Antibody recognition of a Campylobacter metal-transporting ATPase

The target was the cadmium, zinc and cobalt-transporting ATPase of Campylobacter, possibly a single domain of it: MCKKFTLKNLECANCASKMEEQISKINGVQSVSINFITTKMKLNYDENMEDEILNRCQSIISKIEPNTIMEIL

The starting binder was an antibody Fv: VH: QVQLQETGGGLVQPGGSMKISCVTSGFTDNIDWMSWVRQSPGKGLEWVAEIQSKPYGYTTYYAPSVKGRFTVSRDDSQNMVYLQMNNLRAEDTGIYYCAQVNVILRSMRYWGQGTTVTVSS VL: DIVLTQTPLTLPVSPGQRATISCRASQSVLKGSTTYLNWYQQKPGQPPKLLVHANNRRYSGVPARFSGSGSGTDFTLTIHPVEPEDFATYYCQQTVKNPYTFGGGTKLEIK

Predicted complex (target, then binder):
């Protein structure tokens, strides 16, 4: 499964790199890329774990940069 | 293991007030949105209220049938969600569930067992 | 508000047969690339259980005999083959906009 997201209020490039690193370690995530300039995230993941993976992504994002909100494109 | 448990239901007269609670456990953080959903014989399931999590500004939403009478709130330090119900009517009678809402997919994957609210003379 | 109309209200079937449950929305439930249409199963004395989210995505651990499909405003839950444990009430739900709304339910009954 491949999905694209906007990261609203993403304001810190180091935070984006930390998010990318931690999200890449989620069980069932195959790849992740965050473009700080466009504020876009591309995620490839196991569709059978979609509910857990997407909720975990927002949890990681919020711990790193509390005002950053992940939205499906 | 994720668990939700509602408490505080019971019998109340029309025009009365009641506060019901939902305790959550087994969550790793408080990212989830929380909704109240009620069910009555003959009416099926009705979404009542939602409170969003801290990153979403603790924003609240209400069904038109309860807006102005009900208030949802949460206390993340105690893992509690509350529903204050005022000016209760017979049509508010039902089983009240709290449910966890996935913040991305907006599906309700975890539900409590419900607490019964009966509004009757 | 988005009204969800489920048909039939009662669906008698025998185990091993196909059950088809319809949910029609009064407005689109699509936002961006996501269809915010969920399906739940409820047995007496129990809370609802999530079966399908985003129209056609089975929730983790849900048997493959449950499938969601549809587009626009017309959606279907199919159960094939029906097993004895599947006799229950099924609800569709939209979460594209507040207020979230549920269909009226479809009771799957043994024929």
């Amino acid at each position: 499964m491949c999905k694209k997201f906007t990261l609203k209020n993403l304001e810190c490039a180091n935070c984006a790199s930390k998010m990318e690193e931690q999200i890449s370690k989620i069980n069932g995530v195959q790849s992740v890329s965050i473009n700080f300039i466009t504020t876009k995230m591309k995620l490839n993941y196991d569709e059978n774990m979609e509910d857990e993976i997407l909720n975990r992504c927002q949890s990681i994002i919020s711990k790193i940069e509390p005002n950053t909100i992940m939205e499906i494109l | 293991q994720v668990q939700l448990q509602e408490t505080g239901g019971g019998l109340v007269q029309p025009g009365g007030s009641m506060k019901i609670s939902c305790v959550t456990s087994g969550f790793t953080d408080n990212i989830d949105w929380m909704s109240w959903v009620r069910q009555s014989p003959g009416k099926g399931l009705e979404w009542v209220a939602e409170i969003q999590s801290k990153p979403y500004g603790y924003t609240t939403y209400y069904a038109p049938s309860v807006k102005g009478r009900f208030t949802v709130s949460r206390d993340d330090s105690q893992n509690m969600v509350y529903l204050q119900m005022n000016n209760l009517r017979a049509e508010d009678t039902g089983i009240y569930y709290c449910a966890q809402v996935n913040v991305i997919l907006r599906s309700m994957r975890y539900w409590g067992q419900g607490t019964t609210v009966t509004v009757s003379s | 508000d988005i009204v969800l109309t489920q048909t039939p209200l009662t669906l008698p079937v025998s185990p091993g047969q196909r059950a088809t449950i319809s949910c029609r929305a009064s407005q689109s439930v699509l936002k961006g690339s996501t269809t915010y249409l969920n399906w739940y199963q409820q047995k007496p004395g129990q809370p609802p259980k999530l079966l399908v989210h985003a129209n056609n995505r089975r929730y983790s651990g849900v048997p493959a005999r449950f499938s969601g499909s549809g587009s626009g405003t017309d959606f279907t839950l199919t159960i094939h083959p029906v097993e004895p444990e599947d006799f229950a009430t099924y609800y569709c739900q939209q979460t594209v906009k507040n207020p979230y709304t549920f269909g009226g339910g479809t009771k799957l009954e043994i024929k």

The site combined a helical face, running from target Glu50 to Ser62, with strand residues including Met1, Ile69, Met70 and Ile72, and the loop residues Glu47, Pro66 and Leu73. VH CDR-H1 and CDR-H2 lay near Gln58 and Ser59, while CDR-H3 reached from Asp51 across Leu54 to the strand. VL met Glu47, Glu50 and Leu73 at the margins.

Numbering is sequential along each chain. Binder residues are marked VH or VL, and unmarked residues belong to the target. All structures and changes in binding came from a computational model that evaluated predicted interfaces, and none was measured. Each round was compared with the baseline, the best design up to that point.

1. Should the binder carry VH I31V, its affinity was predicted to fall. In CDR-H1, VH Ile31 had rested against Gln58 and Ser59, whereas valine, shorter by a carbon, reached only Ser59. VH Asp29 moved against Ser59, and VL Arg57 lost its salt bridge to Glu47. The reach of isoleucine apparently mattered, and it was retained.

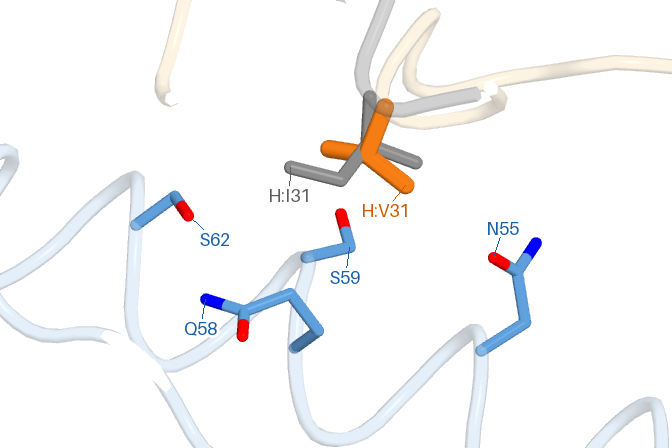
VH I31V beside target Asn55, Gln58, Ser59 and Ser62, with the old side chain gray, the new one orange and target residues blue. In every panel, a dashed line is a polar contact in that particular model; a bond that most other predictions lack is treated as absent in the text.

2. The predicted effect of VH R109K, in CDR-H3, was much weaker binding. Lysine preserved the packing and salt bridge that arginine had made with Asp51, but VH Leu105 slipped off that residue. These small differences hardly accounted for so large a loss, and the substitution was set aside.

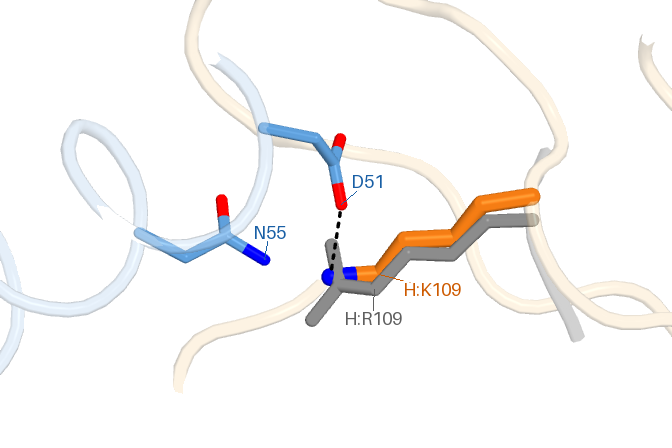
VH R109K beside target Asp51 and Asn55.

3. Assuming the binder acquired VH R109D, the complex was expected to be far less stable. The salt bridge to Asp51 gave way to no lasting contact, plausibly because one carboxylate repels another. VL His53 gained a hydrogen bond to Asp51, but VH Asp32 lost its bond to Asn55 and VH Asn102 its bond to the Asp51 backbone. The baseline stood.

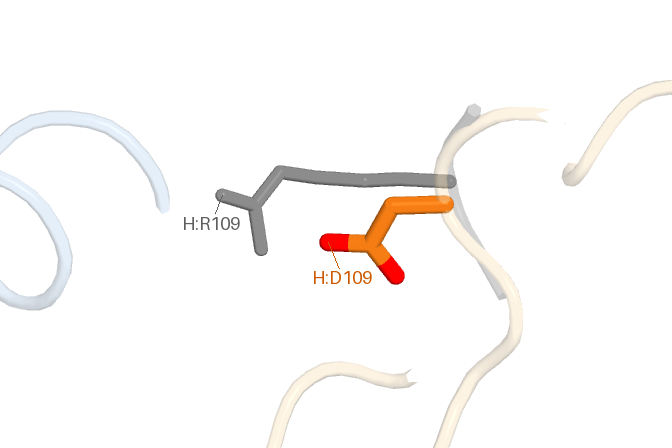
VH R109D, with the old binder superimposed on the new pose.

4. According to the model, VL Y36R likely had little effect on binding. This CDR-L1 tyrosine had no persistent contact with the target, and arginine only grazed Ile72, while VH Tyr56 stopped packing against Gln58. The position seemed peripheral, and tyrosine stayed.

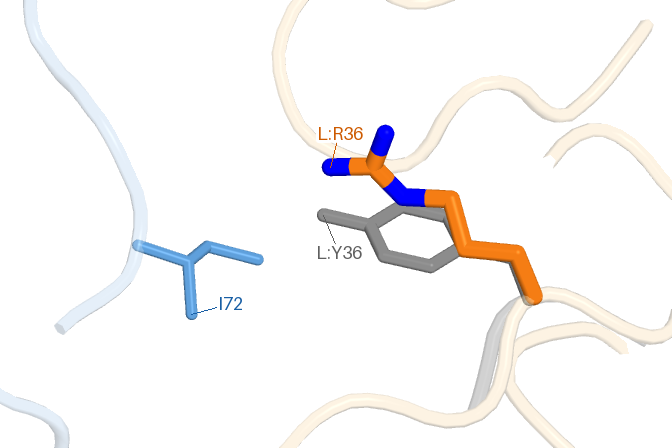
VL Y36R beside target Ile72.

5. With VH V103L, the binder's predicted hold loosened sharply. VH Val103 in CDR-H3 had leaned on Gln58, but the leucine variant could not be placed reliably on the target. The longer side chain may have crowded the helix or disturbed the loop, and it was not kept.

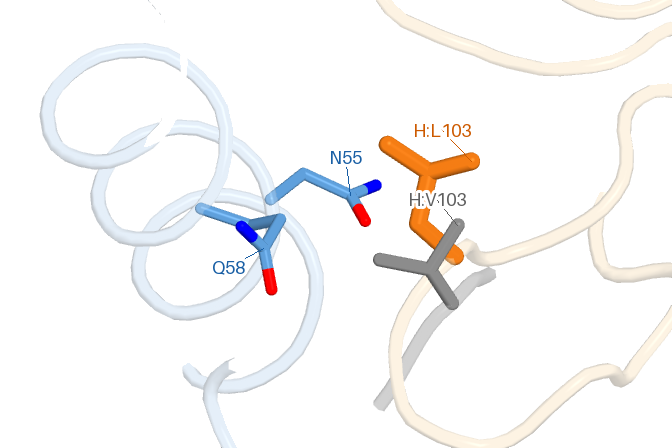
VH V103L beside target Asn55 and Gln58.

6. Should the binder carry VH N102K, its computed affinity would drop steeply. VH Asn102 in CDR-H3 had hydrogen-bonded to the backbone and side chain of Asp51. Lysine offered a complementary charge, yet no dependable binding pose emerged, suggesting that shape and hydrogen-bond geometry counted for more here. The baseline was unchanged.

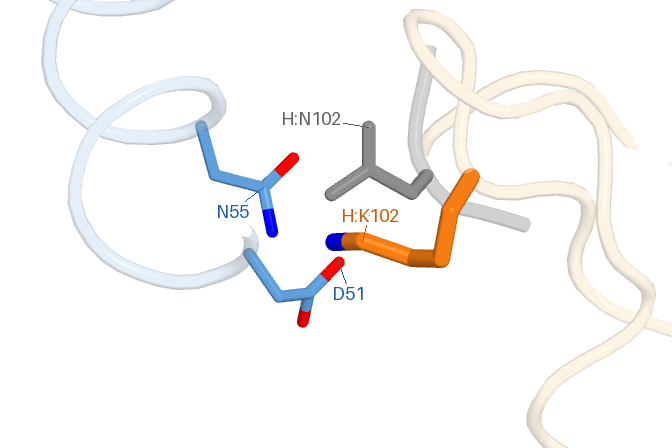
VH N102K beside target Asp51 and Asn55.

7. The expected effect of combining VH D32N, N102H and R109K was stronger binding. VH His102 kept the bond to the Asp51 backbone, added one to Asn55 and laid its ring against Asp51, Leu54 and Asn55. Meanwhile, VH Asn32 only brushed Asn55, to which aspartate had bonded, and VH Lys109 lacked the salt bridge to Asp51. VL Arg57 lost its bridge to Glu47 and came near the like-charged Lys3.

Histidine, which offers both a flat face and hydrogen bonding, was a plausible source of the gain, but this round could not apportion credit. All three substitutions entered the baseline, including the lysine that had fared badly alone.

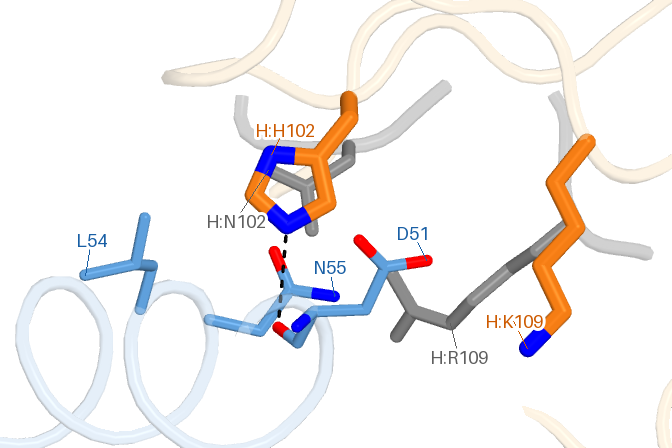
VH N102H and R109K beside target Asp51, Leu54 and Asn55.

8. Assuming the binder acquired VH D29E with VL S33N and R57L, the modelled complex would be much less stable. VH Asp29 had bonded to Ser59, VL Ser33 to the Leu73 backbone, and VL Arg57 in CDR-L2 had paired with Glu50. Leucine could not replace that salt bridge, but with no trustworthy pose, no single substitution could be blamed. All were discarded.

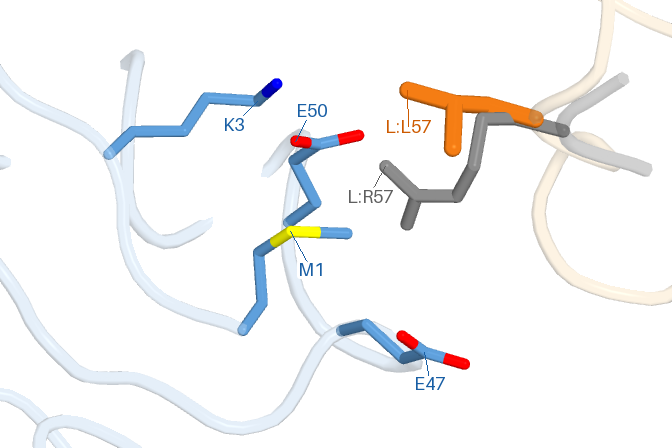
VL R57L beside target Met1, Lys3, Glu47 and Glu50.

9. By the model's account, VH H102S likely diminished binding greatly. Serine retained none of histidine's steady contacts with Asp51, Leu54 and Asn55, and VH Leu105 came away from Glu50 and Leu54. Serine was probably too small to span this part of the helix. Histidine remained, its importance in this background now shown by a single substitution.

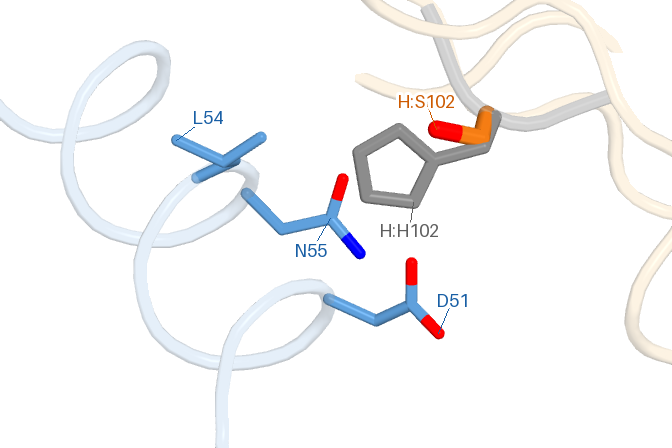
VH H102S beside target Asp51, Leu54 and Asn55.

10. With VH D29E and I31M plus VL S33D, the computed grip slackened considerably. VH Glu29 touched Ser59 without the former hydrogen bond, and VH Met31 lost isoleucine's contact with Gln58. VL Asp33 kept the backbone-to-backbone bond with Leu73 but not the side-chain bond, consistent with the loss of a hydroxyl donor. VH His102 also released the Asp51 backbone. The causes were inseparable, and the set was dropped.

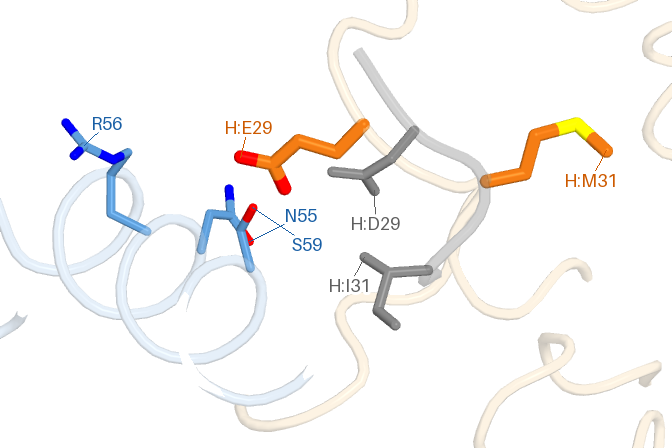
VH I31M and D29E beside target Asn55, Arg56 and Ser59, with the old binder superimposed on the new pose.

11. Should the binder carry VH D29A, its affinity was expected to fall markedly. Alanine could not reproduce this CDR-H1 aspartate's hydrogen bond to Ser59, and nearby VH Ile31 lost contact with Gln58. The carboxylate may therefore have helped seat the loop on the helix, and it was preserved.

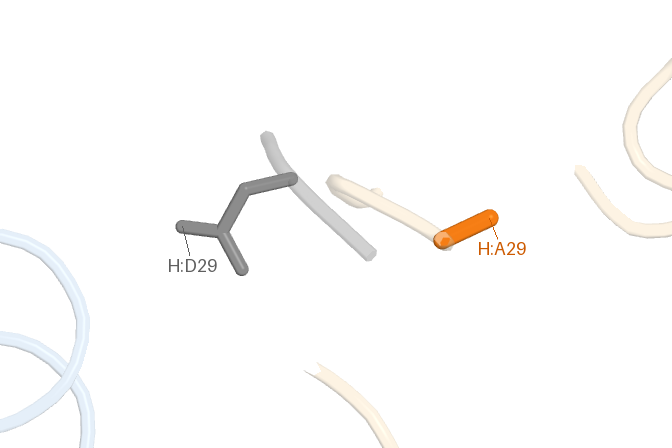
VH D29A, with the old binder superimposed on the new pose.

12. The computed effect of VH P55L, in CDR-H2, was weaker binding. Proline had only skimmed Ser62, Pro66 and Ile69, while leucine packed against Gln58 and Ser62. VL Tyr59 gained a hydrogen bond to Asp51, but VH His102 left Leu54. The added contacts perhaps failed to repay that loss or the loss of proline's rigidity, and proline stayed.

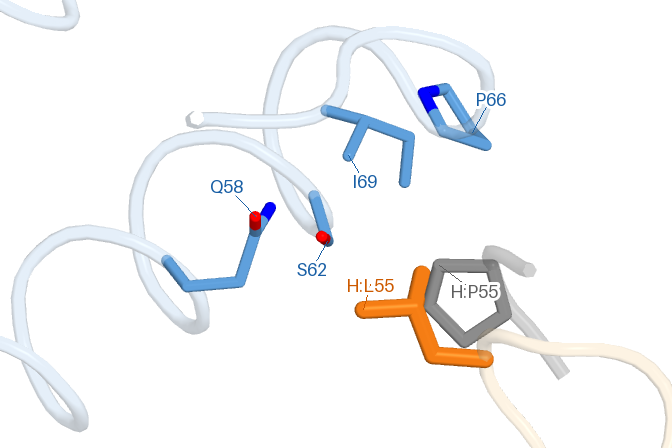
VH P55L beside target Gln58, Ser62, Pro66 and Ile69.

13. Assuming the binder acquired VH Y56L with VL H53E and Y59K, the complex was predicted to be far less stable, and its arrangement was uncertain. VH Tyr56 in CDR-H2 had bonded to Gln58 and packed on Ile69, a dual role that leucine cannot fill. Framework VL His53 had lain lightly against Glu50, where glutamate risked repulsion, and VL Tyr59 had grazed Asp51. Individual effects were unresolved, and none was adopted.

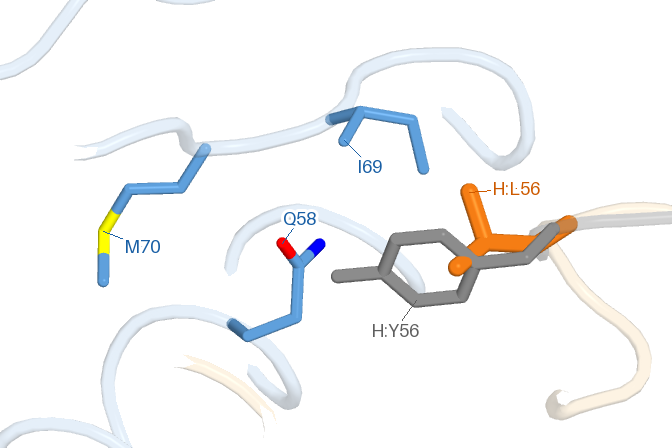
VH Y56L beside target Gln58, Ile69 and Met70, with the variant superimposed on the earlier design's pose.

14. In the model's assessment, VH P55T and Y56A with VL S33M likely reduced binding severely. Together they removed the CDR-H2 proline near Ser62, the tyrosine spanning Gln58 and Ile69, and the hydroxyl bonded to Leu73. Any of these losses could have contributed, since no credible pose was found. The baseline held.

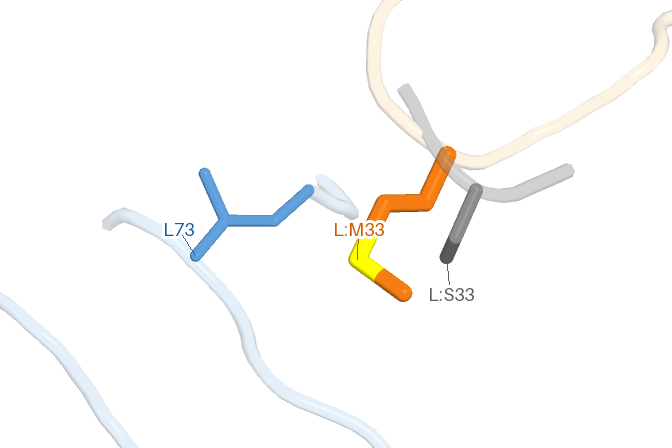
VL S33M beside target Leu73.

15. With VL T34N, the predicted hold tightened. Threonine in CDR-L1 had made only glancing contact with Lys3 and Ile72, whereas asparagine settled against Ile72. No new hydrogen bond appeared, so the benefit probably came from a closer fit to the strand. The substitution joined the baseline.

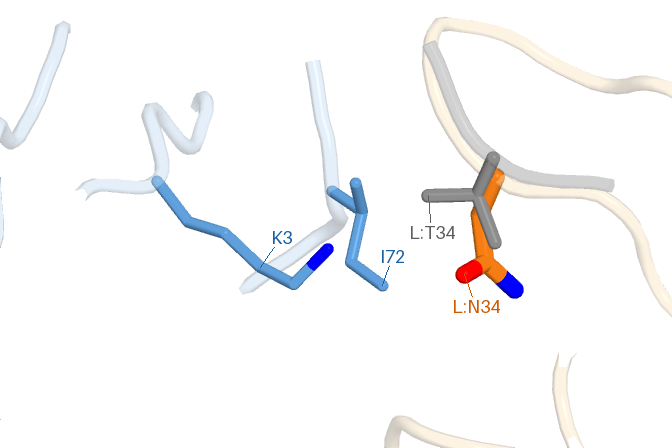
VL T34N beside target Lys3 and Ile72.

16. Should the binder carry VH I31D, its modelled affinity would decline sharply. Isoleucine's packing on Gln58 was replaced by faint contacts with Gln58, Ser59 and Ser62. As with valine, a shorter side chain seemed to cover the helix poorly, and aspartate also brought a charge that found no partner. Isoleucine was again retained.

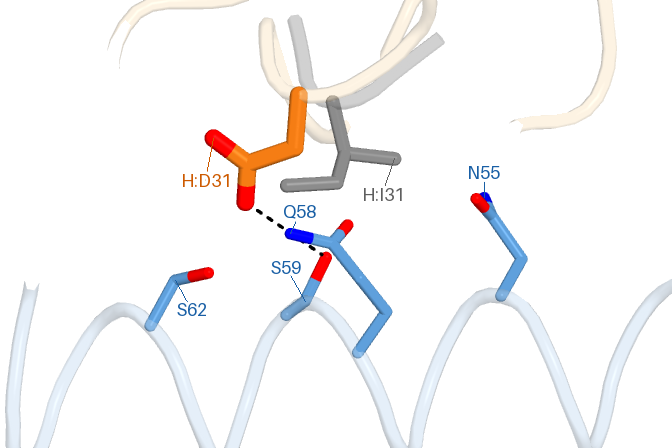
VH I31D beside target Asn55, Gln58, Ser59 and Ser62.

17. The predicted effect of VH I31L, P55W and H102Q together was much weaker binding. The set reshaped the residue on Gln58, put a bulky ring where proline met Ser62, and removed the imidazole lying across Asp51, Leu54 and Asn55. All three positions had already proved sensitive, but no reliable pose was available to distinguish their contributions. None was carried forward.

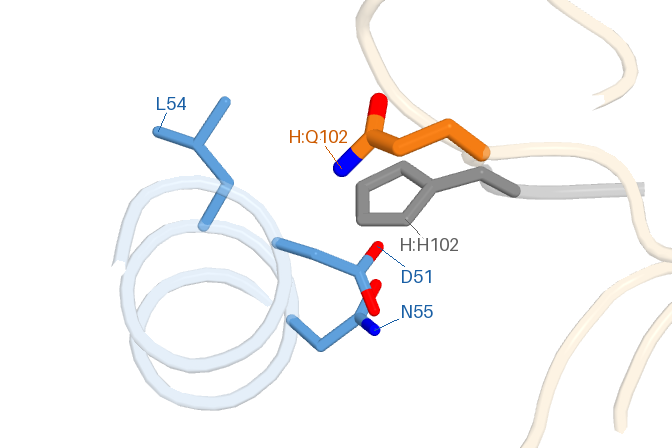
VH H102Q beside target Asp51, Leu54 and Asn55.

18. Assuming the binder acquired VH V103P, the complex was expected to be more stable. Valine's packing on Gln58 gave way to a light touch on Asn55, and VH His102 lost a bond to the Asp51 side chain, so the contacts did not explain the gain. Proline may have stiffened CDR-H3 in a suitable shape while avoiding leucine's bulk. It was kept.

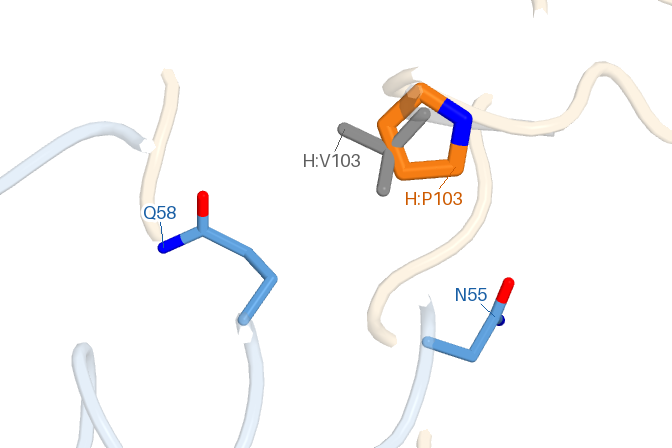
VH V103P beside target Asn55 and Gln58.

The best design overall came from round 18 and carried VH D32N, N102H, V103P and R109K with VL T34N. It was predicted to bind far better than the starting Fv, through a confidently modelled interface.

Its sequence was: VH: QVQLQETGGGLVQPGGSMKISCVTSGFTDNINWMSWVRQSPGKGLEWVAEIQSKPYGYTTYYAPSVKGRFTVSRDDSQNMVYLQMNNLRAEDTGIYYCAQVHPILRSMKYWGQGTTVTVSS VL: DIVLTQTPLTLPVSPGQRATISCRASQSVLKGSNTYLNWYQQKPGQPPKLLVHANNRRYSGVPARFSGSGSGTDFTLTIHPVEPEDFATYYCQQTVKNPYTFGGGTKLEIK

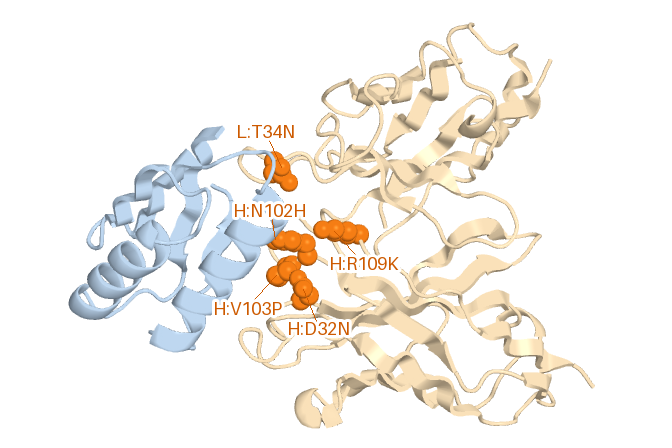
The whole final complex, with the target pale blue, the binder pale orange and side chains that differ from the start as orange spheres.

On the target helix, the predictions favored side chains that combined close fit with well-placed hydrogen bonds. VH His102 covered Asp51, Leu54 and Asn55, and VH Asn32 bonded to Asn55 in the final model. VH Asp29 supplied a carboxylate for Ser59 and Arg56, while VH Ile31 provided a branched hydrocarbon surface against Asn55, Gln58 and Ser59. Proline was preferred at VH 55 and 103.

Between helix and strand, VH Ile104 and Leu105 provided nonpolar packing around Leu54, Met70 and Ile72, although neither was varied. VL Asn34 fitted against Ile72. The aromatic VH Tyr56 at Gln58 and Ile69, the hydroxyl of VL Ser33 at Leu73, and the positive VL Arg57 at Glu50 completed the interface, but were altered only in combinations.

The predictions disfavored shortening VH 29 or 31, serine or lysine at VH 102, leucine at VH 55 or 103, and a negative charge at VH 109 near Asp51. Lysine at VH 109 fared well only alongside VH Asn32 and His102, so neither charge nor added contact was a sufficient guide to predicted affinity.